A phenylalanine in a loop, just past the end of a helix, marked the site on 7,8-dihydroneopterin aldolase from Lactobacillales against which a 66-residue minibinder was modelled. The structures and outcomes reported here were computed, and none was verified by measurement.

Target sequence: MGKIKLNNMQFHTYNGVLVEEKKIGQRIQIDVEIQYPIETQVHDDDLTTTISYADVYDDVANFVNEFNFNLIESVANGLLQLLLAKYPMAEAMTVRIRKVGVPIAGIFDNMEIEVSGVNQHDTK

Starting binder sequence: SEEKEKKRKEYLKTLKNLIKMYIRNLEEIIEILENDEDDLEKIEELINQISGAIEAMIVVMRLLAQ

Folding the sequences together gives this model.
Amino acid sequence: MGKIKLNNMQFHTYNGVLVEEKKIGQRIQIDVEIQYPIETQVHDDDLTTTISYADVYDDVANFVNEFNFNLIESVANGLLQLLLAKYPMAEAMTVRIRKVGVPIAGIFDNMEIEVSGVNQHDTK
Amino acid sequence: SEEKEKKRKEYLKTLKNLIKMYIRNLEEIIEILENDEDDLEKIEELINQISGAIEAMIVVMRLLAQ
Repeated sequence: MGKIKLNNMQFHTYNGVLVEEKKIGQRIQIDVEIQYPIETQVHDDDLTTTISYADVYDDVANFVNEFNFNLIESVANGLLQLLLAKYPMAEAMTVRIRKVGVPIAGIFDNMEIEVSGVNQHDTK
Repeated sequence: SEEKEKKRKEYLKTLKNLIKMYIRNLEEIIEILENDEDDLEKIEELINQISGAIEAMIVVMRLLAQ
């Protein structure tokens, strides 16, 4: 079982609850991990036998651009289900979203949420 | 354009798959309840997946409207 990883995809958004988030915007960082049996499915140097990371990047970018979100938990849940639905050949996916520069009274680099899910195969 | 039409077909297929996942999760919740099972943790997991599927459907509908 292999993994395809898109690490630290970065987006700048002007959405959010706080005035500062709407005025200055905020940076979010997204990881996607895809469990896919590369060692058994990819053959003949053929792109159609794998999951295109360029297509996955475009899916993430389009989702973030079109989703008007207040909570990054909502973004993560929606993005996870979108990717599982678009890529039913993937066995599982993990989505991680980090909010950078959170304006709260505390000292940390970022906050991160992670959600995971599996595709079910009904043939057995 | 051909590329735009191809993307719309992909979004429609994704929407179908999201709806199938939504239906499957609802049916599983009903089955748990009909069997007098008190597996609230599993029911909550299925509800969270339904919530994510709805959010994804909303985005897909916006993408299709473009």

The binder met the target with two helices. On the first, Glu10 formed a salt bridge with target Lys86, and Tyr11 hydrogen-bonded to target Asn62. Binder Thr14, Asn17, Leu18 and Met21 gathered around target Ala85. On the second helix, Glu55 lay against the target's loop phenylalanine, Phe67, and hydrogen-bonded to target Ser74 and the backbone of Gly78. Binder Ala56 rested on target Gly78 and Leu82, binder Val59 on target Phe63 and Phe67, and binder Arg62, Leu63 and Gln66 all reached target Glu66.

Each mutant was made from the best binder so far, called the template, and compared with it.

The first mutant carried N25D, at a first-helix asparagine that had no steady contact with the target. When evaluated, it was predicted to bind about as strongly as the template. The aspartate found no partner either, so the added negative charge probably lay too far away to matter. The starting design remained the template.

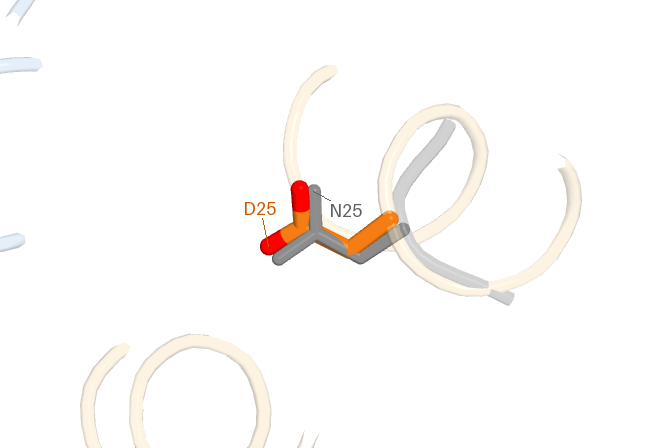
The N25D change, with the old side chain in gray and the new one in orange; target residues, blue in the close-ups, were too distant to be drawn here. Only one of the repeated predictions is pictured each time, with dashes for its possible hydrogen bonds; the text goes by what most predictions agree on, which may be fewer bonds.

G52L replaced a second-helix glycine that grazed target Asn77, Gly78 and Gln81. The computed verdict was strongly destabilizing for binding, and the change was dropped. The mutant could not be placed on the target with confidence, so no new contacts could be read. Glycine has only a hydrogen for a side chain and lets helices approach closely, and a leucine probably did not fit the gap.

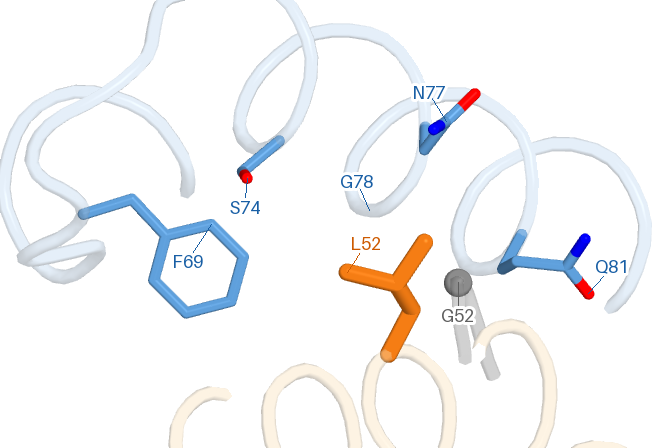
G52L with target Phe69, Ser74, Asn77, Gly78 and Gln81.

Y22V exchanged a first-helix tyrosine, which made no lasting target contact, for a smaller, branched residue. In the computational screen, it was predicted to strengthen binding, and this mutant became the template. Val22 did not engage the target either, but binder Val59 now leaned on target Glu66. Removing the bulky ring may have let the binder's helices settle differently, although the contacts did not establish a cause.

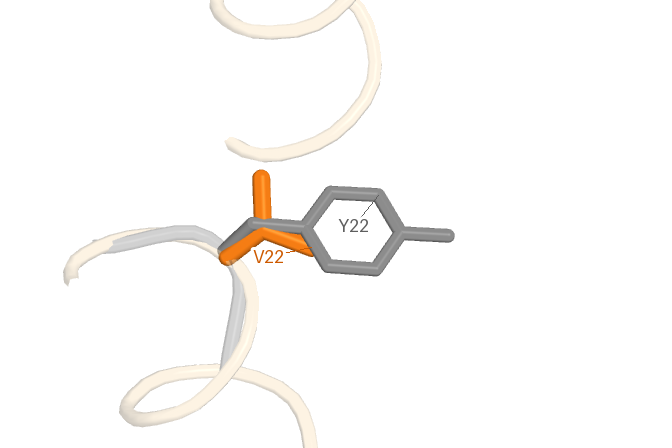
Y22V, with no target residue near enough to draw.

I58L altered a second-helix isoleucine that rested against target Phe69. Predicted target engagement was comparable to that of the template, which was kept. Leu58 had no steady contact, binder Tyr11 lost its hydrogen bond to target Asn62, and binder Glu55 came off target Phe69 and Ser74. Meanwhile, binder Leu18 gained contact with target Leu82. Either the gain offset the losses, or these contacts contributed little.

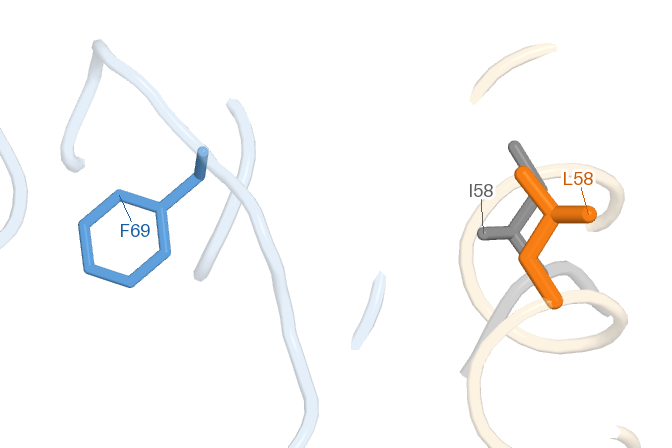
I58L beside target Phe69.

A53Q lengthened a second-helix alanine that only brushed target Gln81. In this model, the change appeared to leave the binder better at binding, and it joined Y22V in the template. Gln53 lay against target Gln81 and hydrogen-bonded to it, while binder Glu55 stopped packing against target Ser74. Glutamine's amide can both donate and accept hydrogen bonds, so the likely benefit came from reaching a polar partner that a methyl group could not satisfy.

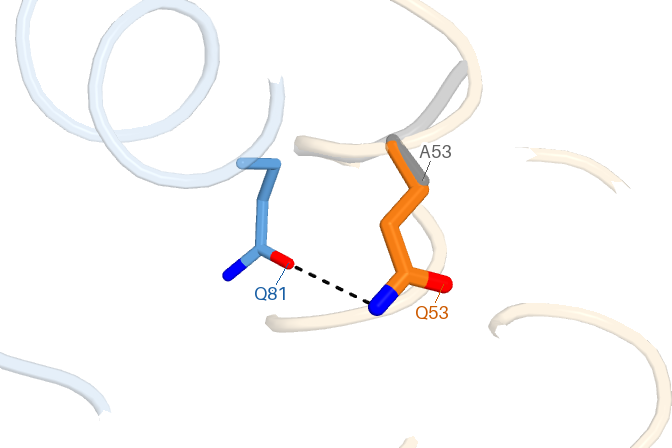
A53Q beside target Gln81.

The next mutant combined E28K and N48S. Glu28, on the first helix, skimmed target Gln120, and Asn48, on the second, hydrogen-bonded through its backbone to target Asn77. On evaluation, this binder was expected to bind about as well as the template, and neither change was kept. Lys28 still only skimmed its neighbor, Ser48 preserved the backbone bond, and binder Glu55 regained target Ser74. A bond made by the main chain can survive a change of side chain, which probably explained the tolerance at position 48.

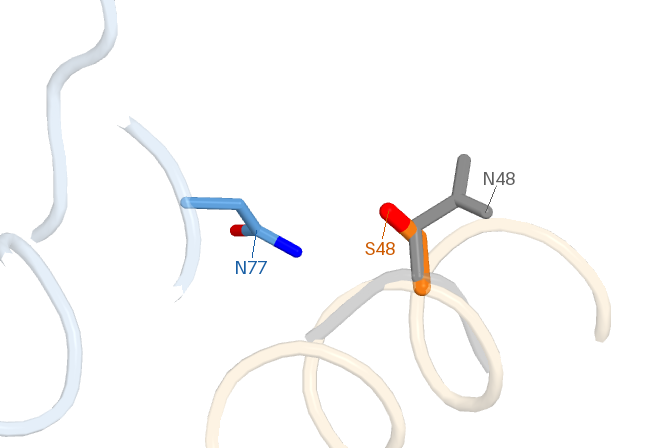
N48S beside target Asn77.

R62K swapped one positive residue for another on the second helix, where arginine hydrogen-bonded to the backbone of target Glu66. The predicted verdict was neutral for binding, so the template stood. Lys62 made the same bond, and binder Glu55 again touched target Ser74. Both side chains can donate a hydrogen bond to a backbone carbonyl, and here they seemed interchangeable.

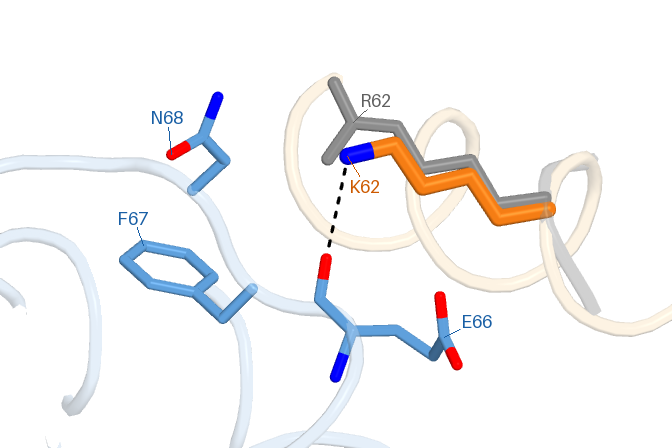
R62K with target Glu66, Phe67 and Asn68.

N48H and E55N came together, replacing the asparagine whose backbone bonded to target Asn77 and the glutamate that lay on target Phe67. In the screen, the pair was predicted to leave binding essentially unchanged, and it was set aside. His48 kept the backbone bond and added both packing and a further hydrogen bond to Asn77, while Asn55 stayed on Phe67. A new hydrogen bond often just replaces one made to water, which might explain the lack of gain, though the two changes could also have cancelled out.

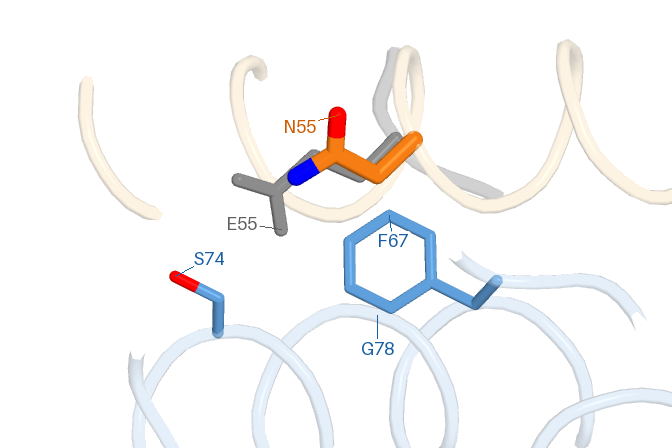
E55N with target Phe67, Ser74 and Gly78.

Another double mutant, E55P with Q66N, changed the same glutamate on target Phe67 and the binder's terminal glutamine, which hydrogen-bonded to target Glu66. Modelled engagement of the target was similar to the template's, and the pair was not adopted. Pro55 still lay on Phe67, the shorter Asn66 scarcely reached Glu66, and binder Ser51 gained a hydrogen bond to target Asn77. Proline usually strains a helix, but no net cost showed here. Contact with the aromatic ring apparently did not require a charged residue.

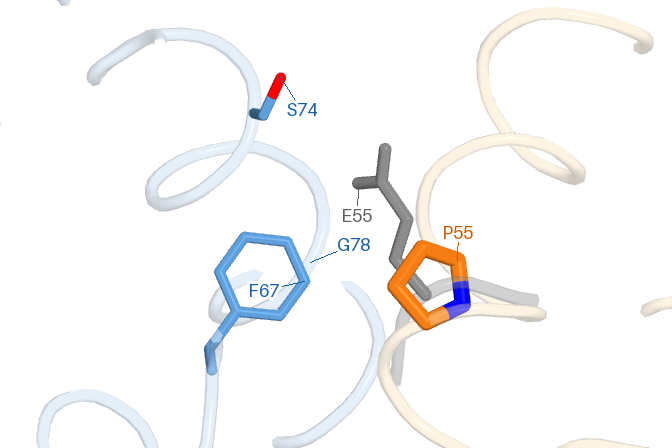
E55P with target Phe67, Ser74 and Gly78.

R62L put a hydrophobic residue in place of the arginine that bonded to the backbone of target Glu66. In the model, the binder appeared no better or worse at binding, and the template kept its arginine. Leucine's side chain cannot donate a hydrogen bond, and it made only glancing contact with Glu66. Taken with the lysine result, this suggested that the bond was dispensable.

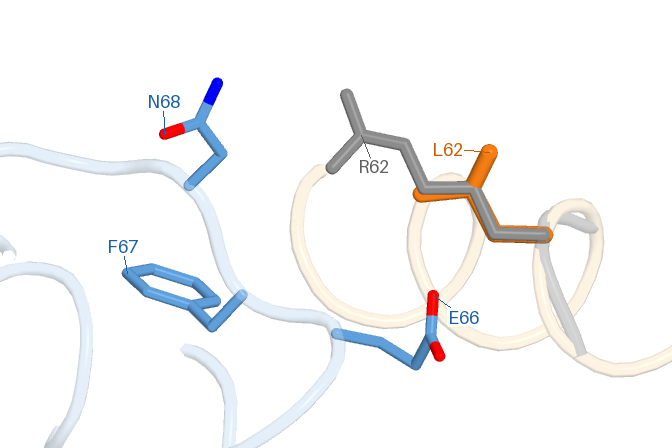
R62L with target Glu66, Phe67 and Asn68.

E31D shortened a first-helix glutamate that had no stable partner on the target. The evaluated mutant was predicted to bind as strongly as the template and was not carried forward. Asp31 kept the charge and also stayed clear of the target, presumably leaving the interface undisturbed.

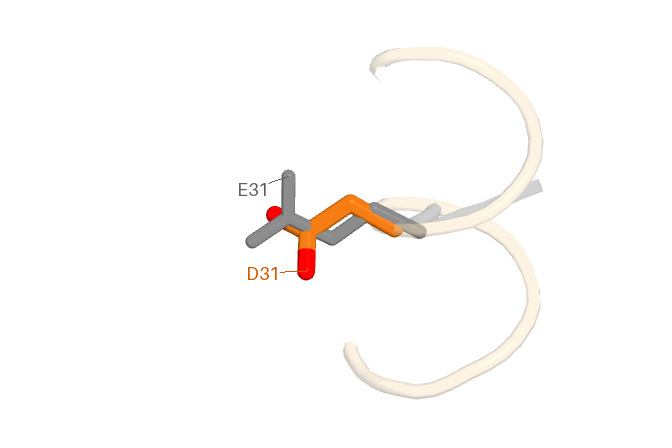
E31D, with no target residue close enough to show.

E55D was then paired with R62K. In the template, Glu55 rested on target Phe67, and Arg62 bonded to the backbone of target Glu66. The computed verdict was stabilizing for binding, and both changes entered the template. Asp55 and Lys62 made the same contacts as their predecessors, so the contacts did not explain the gain. R62K alone had been neutral on the same template, which pointed to E55D, acting either by itself or together with the lysine. A side chain that was both short and negative may have suited position 55, since the mutants carrying uncharged asparagine or proline there had brought no gain, but those also carried second changes.

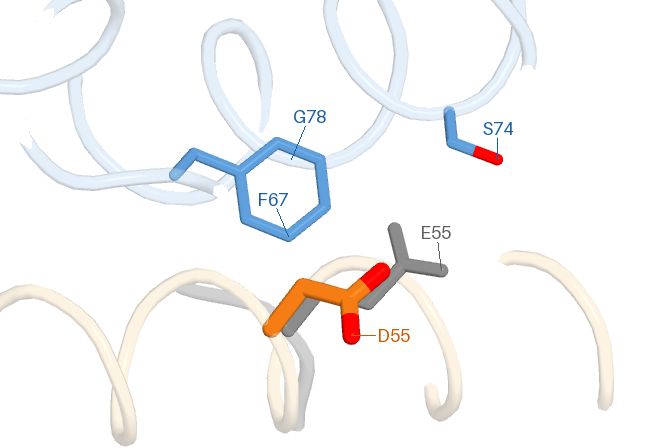
E55D with target Phe67, Ser74 and Gly78.

E31D was tried again on the new template, where Glu31 still lacked a steady target contact. The screen predicted no appreciable change in binding, and the glutamate stayed. Asp31 once more made no lasting contact, suggesting that the changes on the second helix had not given this position a role.

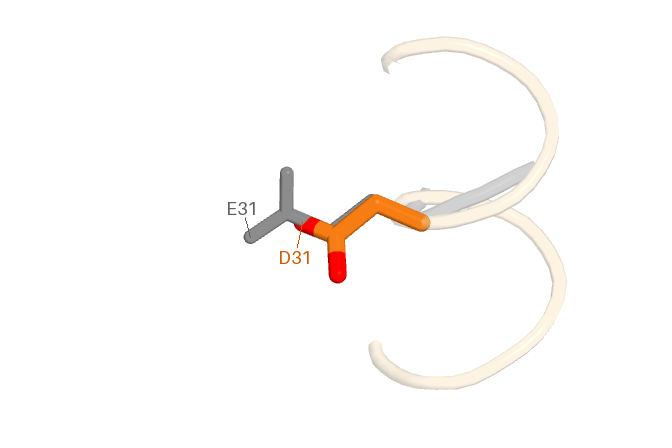
E31D, with no target residue within drawing distance.

K6R changed a lysine near the start of the first helix that had no regular contact with the target. Computed target engagement remained comparable, and the template was retained. Arg6 also stayed off the target, although binder Arg24 now lay against target Gln120. That added contact seemed to be worth little.

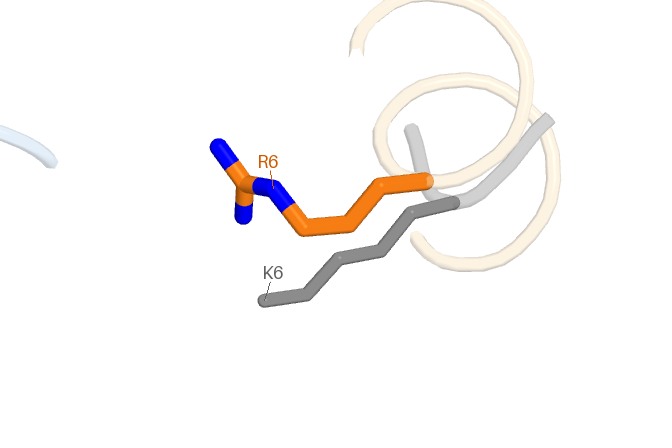
K6R, with no target residue near enough to appear.

K6R was also combined with I30V, both at first-helix positions without a steady hold on the target. In this model, the pair seemed to make binding neither better nor worse, and it was left out. Neither Arg6 nor Val30 engaged the target. Keeping a charge and trimming a single carbon, both away from the interface, were probably too mild to register.

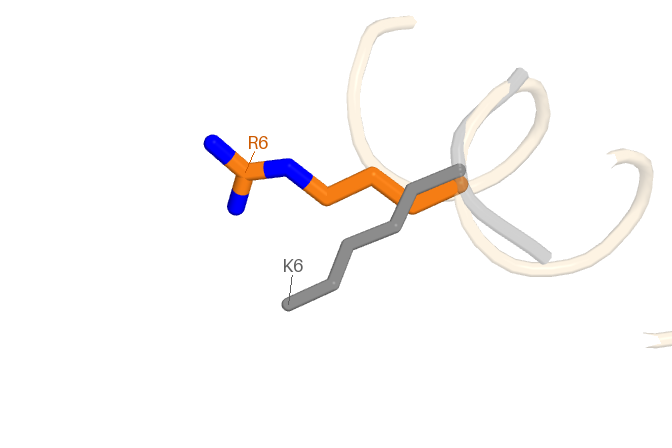
K6R in the double mutant, with no target residue close enough to draw.

K13Q and I54L changed one residue on each helix, neither of them in sustained contact with the target. Once evaluated, this binder was expected to match the template in binding strength, so the template stayed. Gln13 and Leu54 formed no steady contacts of their own. The interface appeared indifferent to this combination of a lost charge and a reshaped hydrophobic side chain.

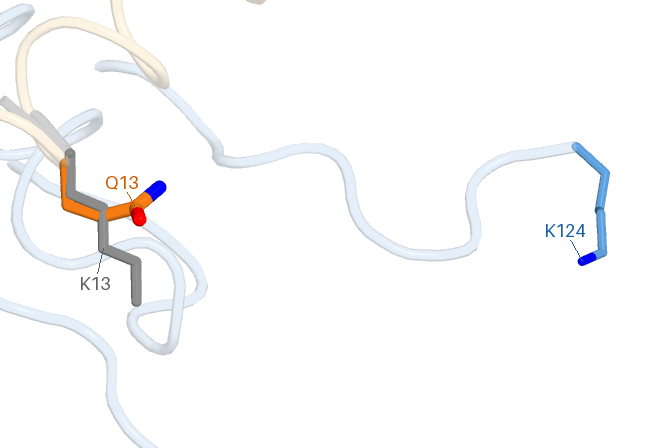
K13Q with target Lys124.

L26S and Q49A shrank two side chains. Leu26, on the first helix, had no steady target contact, and Gln49, on the second, lightly touched target Gln81. The predicted verdict was neutral for binding, and neither change was retained. Ser26 remained off the target, and Ala49 still brushed Gln81. Unlike the glutamine at binder position 53, Gln49 had made no hydrogen bond to that residue, so there was probably little to lose.

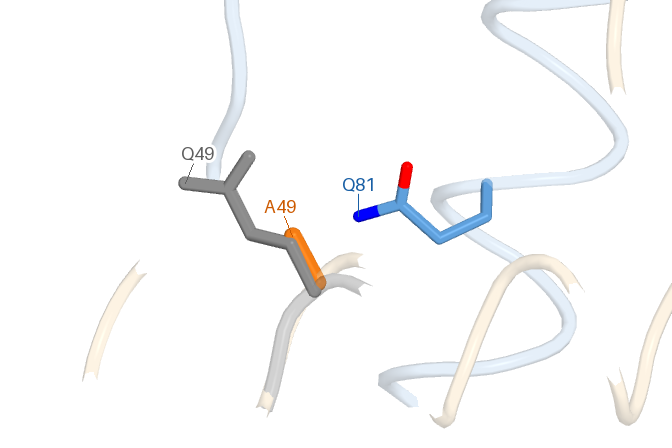
Q49A beside target Gln81.

The best design overall carried Y22V, A53Q, E55D and R62K. It was predicted to bind far better than the starting design, and its interface was modelled with confidence.

Final binder sequence: SEEKEKKRKEYLKTLKNLIKMVIRNLEEIIEILENDEDDLEKIEELINQISGQIDAMIVVMKLLAQ

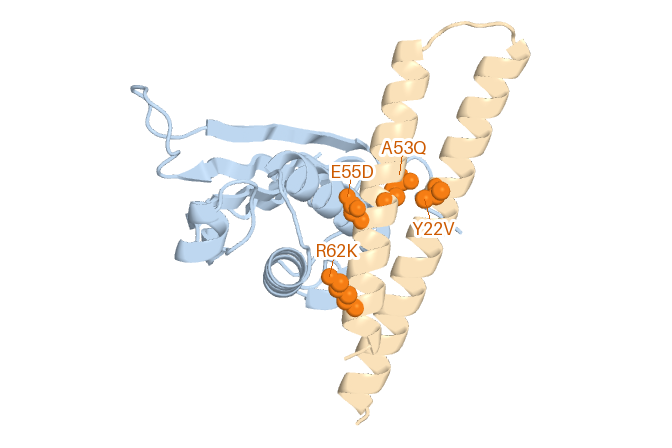
The whole final complex, with the target in pale blue, the binder in pale orange and the side chains that differ from the start as orange spheres.

Taken together, the predictions favored a binder whose first helix surrounded target Ala85 with Thr14, Asn17, Leu18 and Met21, the asparagine bonding to its backbone. On the second helix, small Ala56 met target Leu82, hydrophobic Val59 covered target Phe63, Glu66 and Phe67, and Leu63 rested on target Asn62 and Glu66. These positions carried much of the interface but were never varied, so their ideal side chains remained unknown. The starting polar contacts of binder Glu10 and Tyr11 were absent from the final interface.

Among the binder positions tested, the predictions favored a glutamine at 53 to bond with target Gln81, valine over tyrosine at 22, and a short, acidic aspartate at 55 against target Phe67, at least alongside lysine at 62. Positions 48 and 62 accepted varied side chains, and most changes away from the interface made no difference. The thing to avoid was bulk at position 52, where the binder passed close to target Asn77, Gly78 and Gln81, and where the predictions strongly preferred glycine to leucine.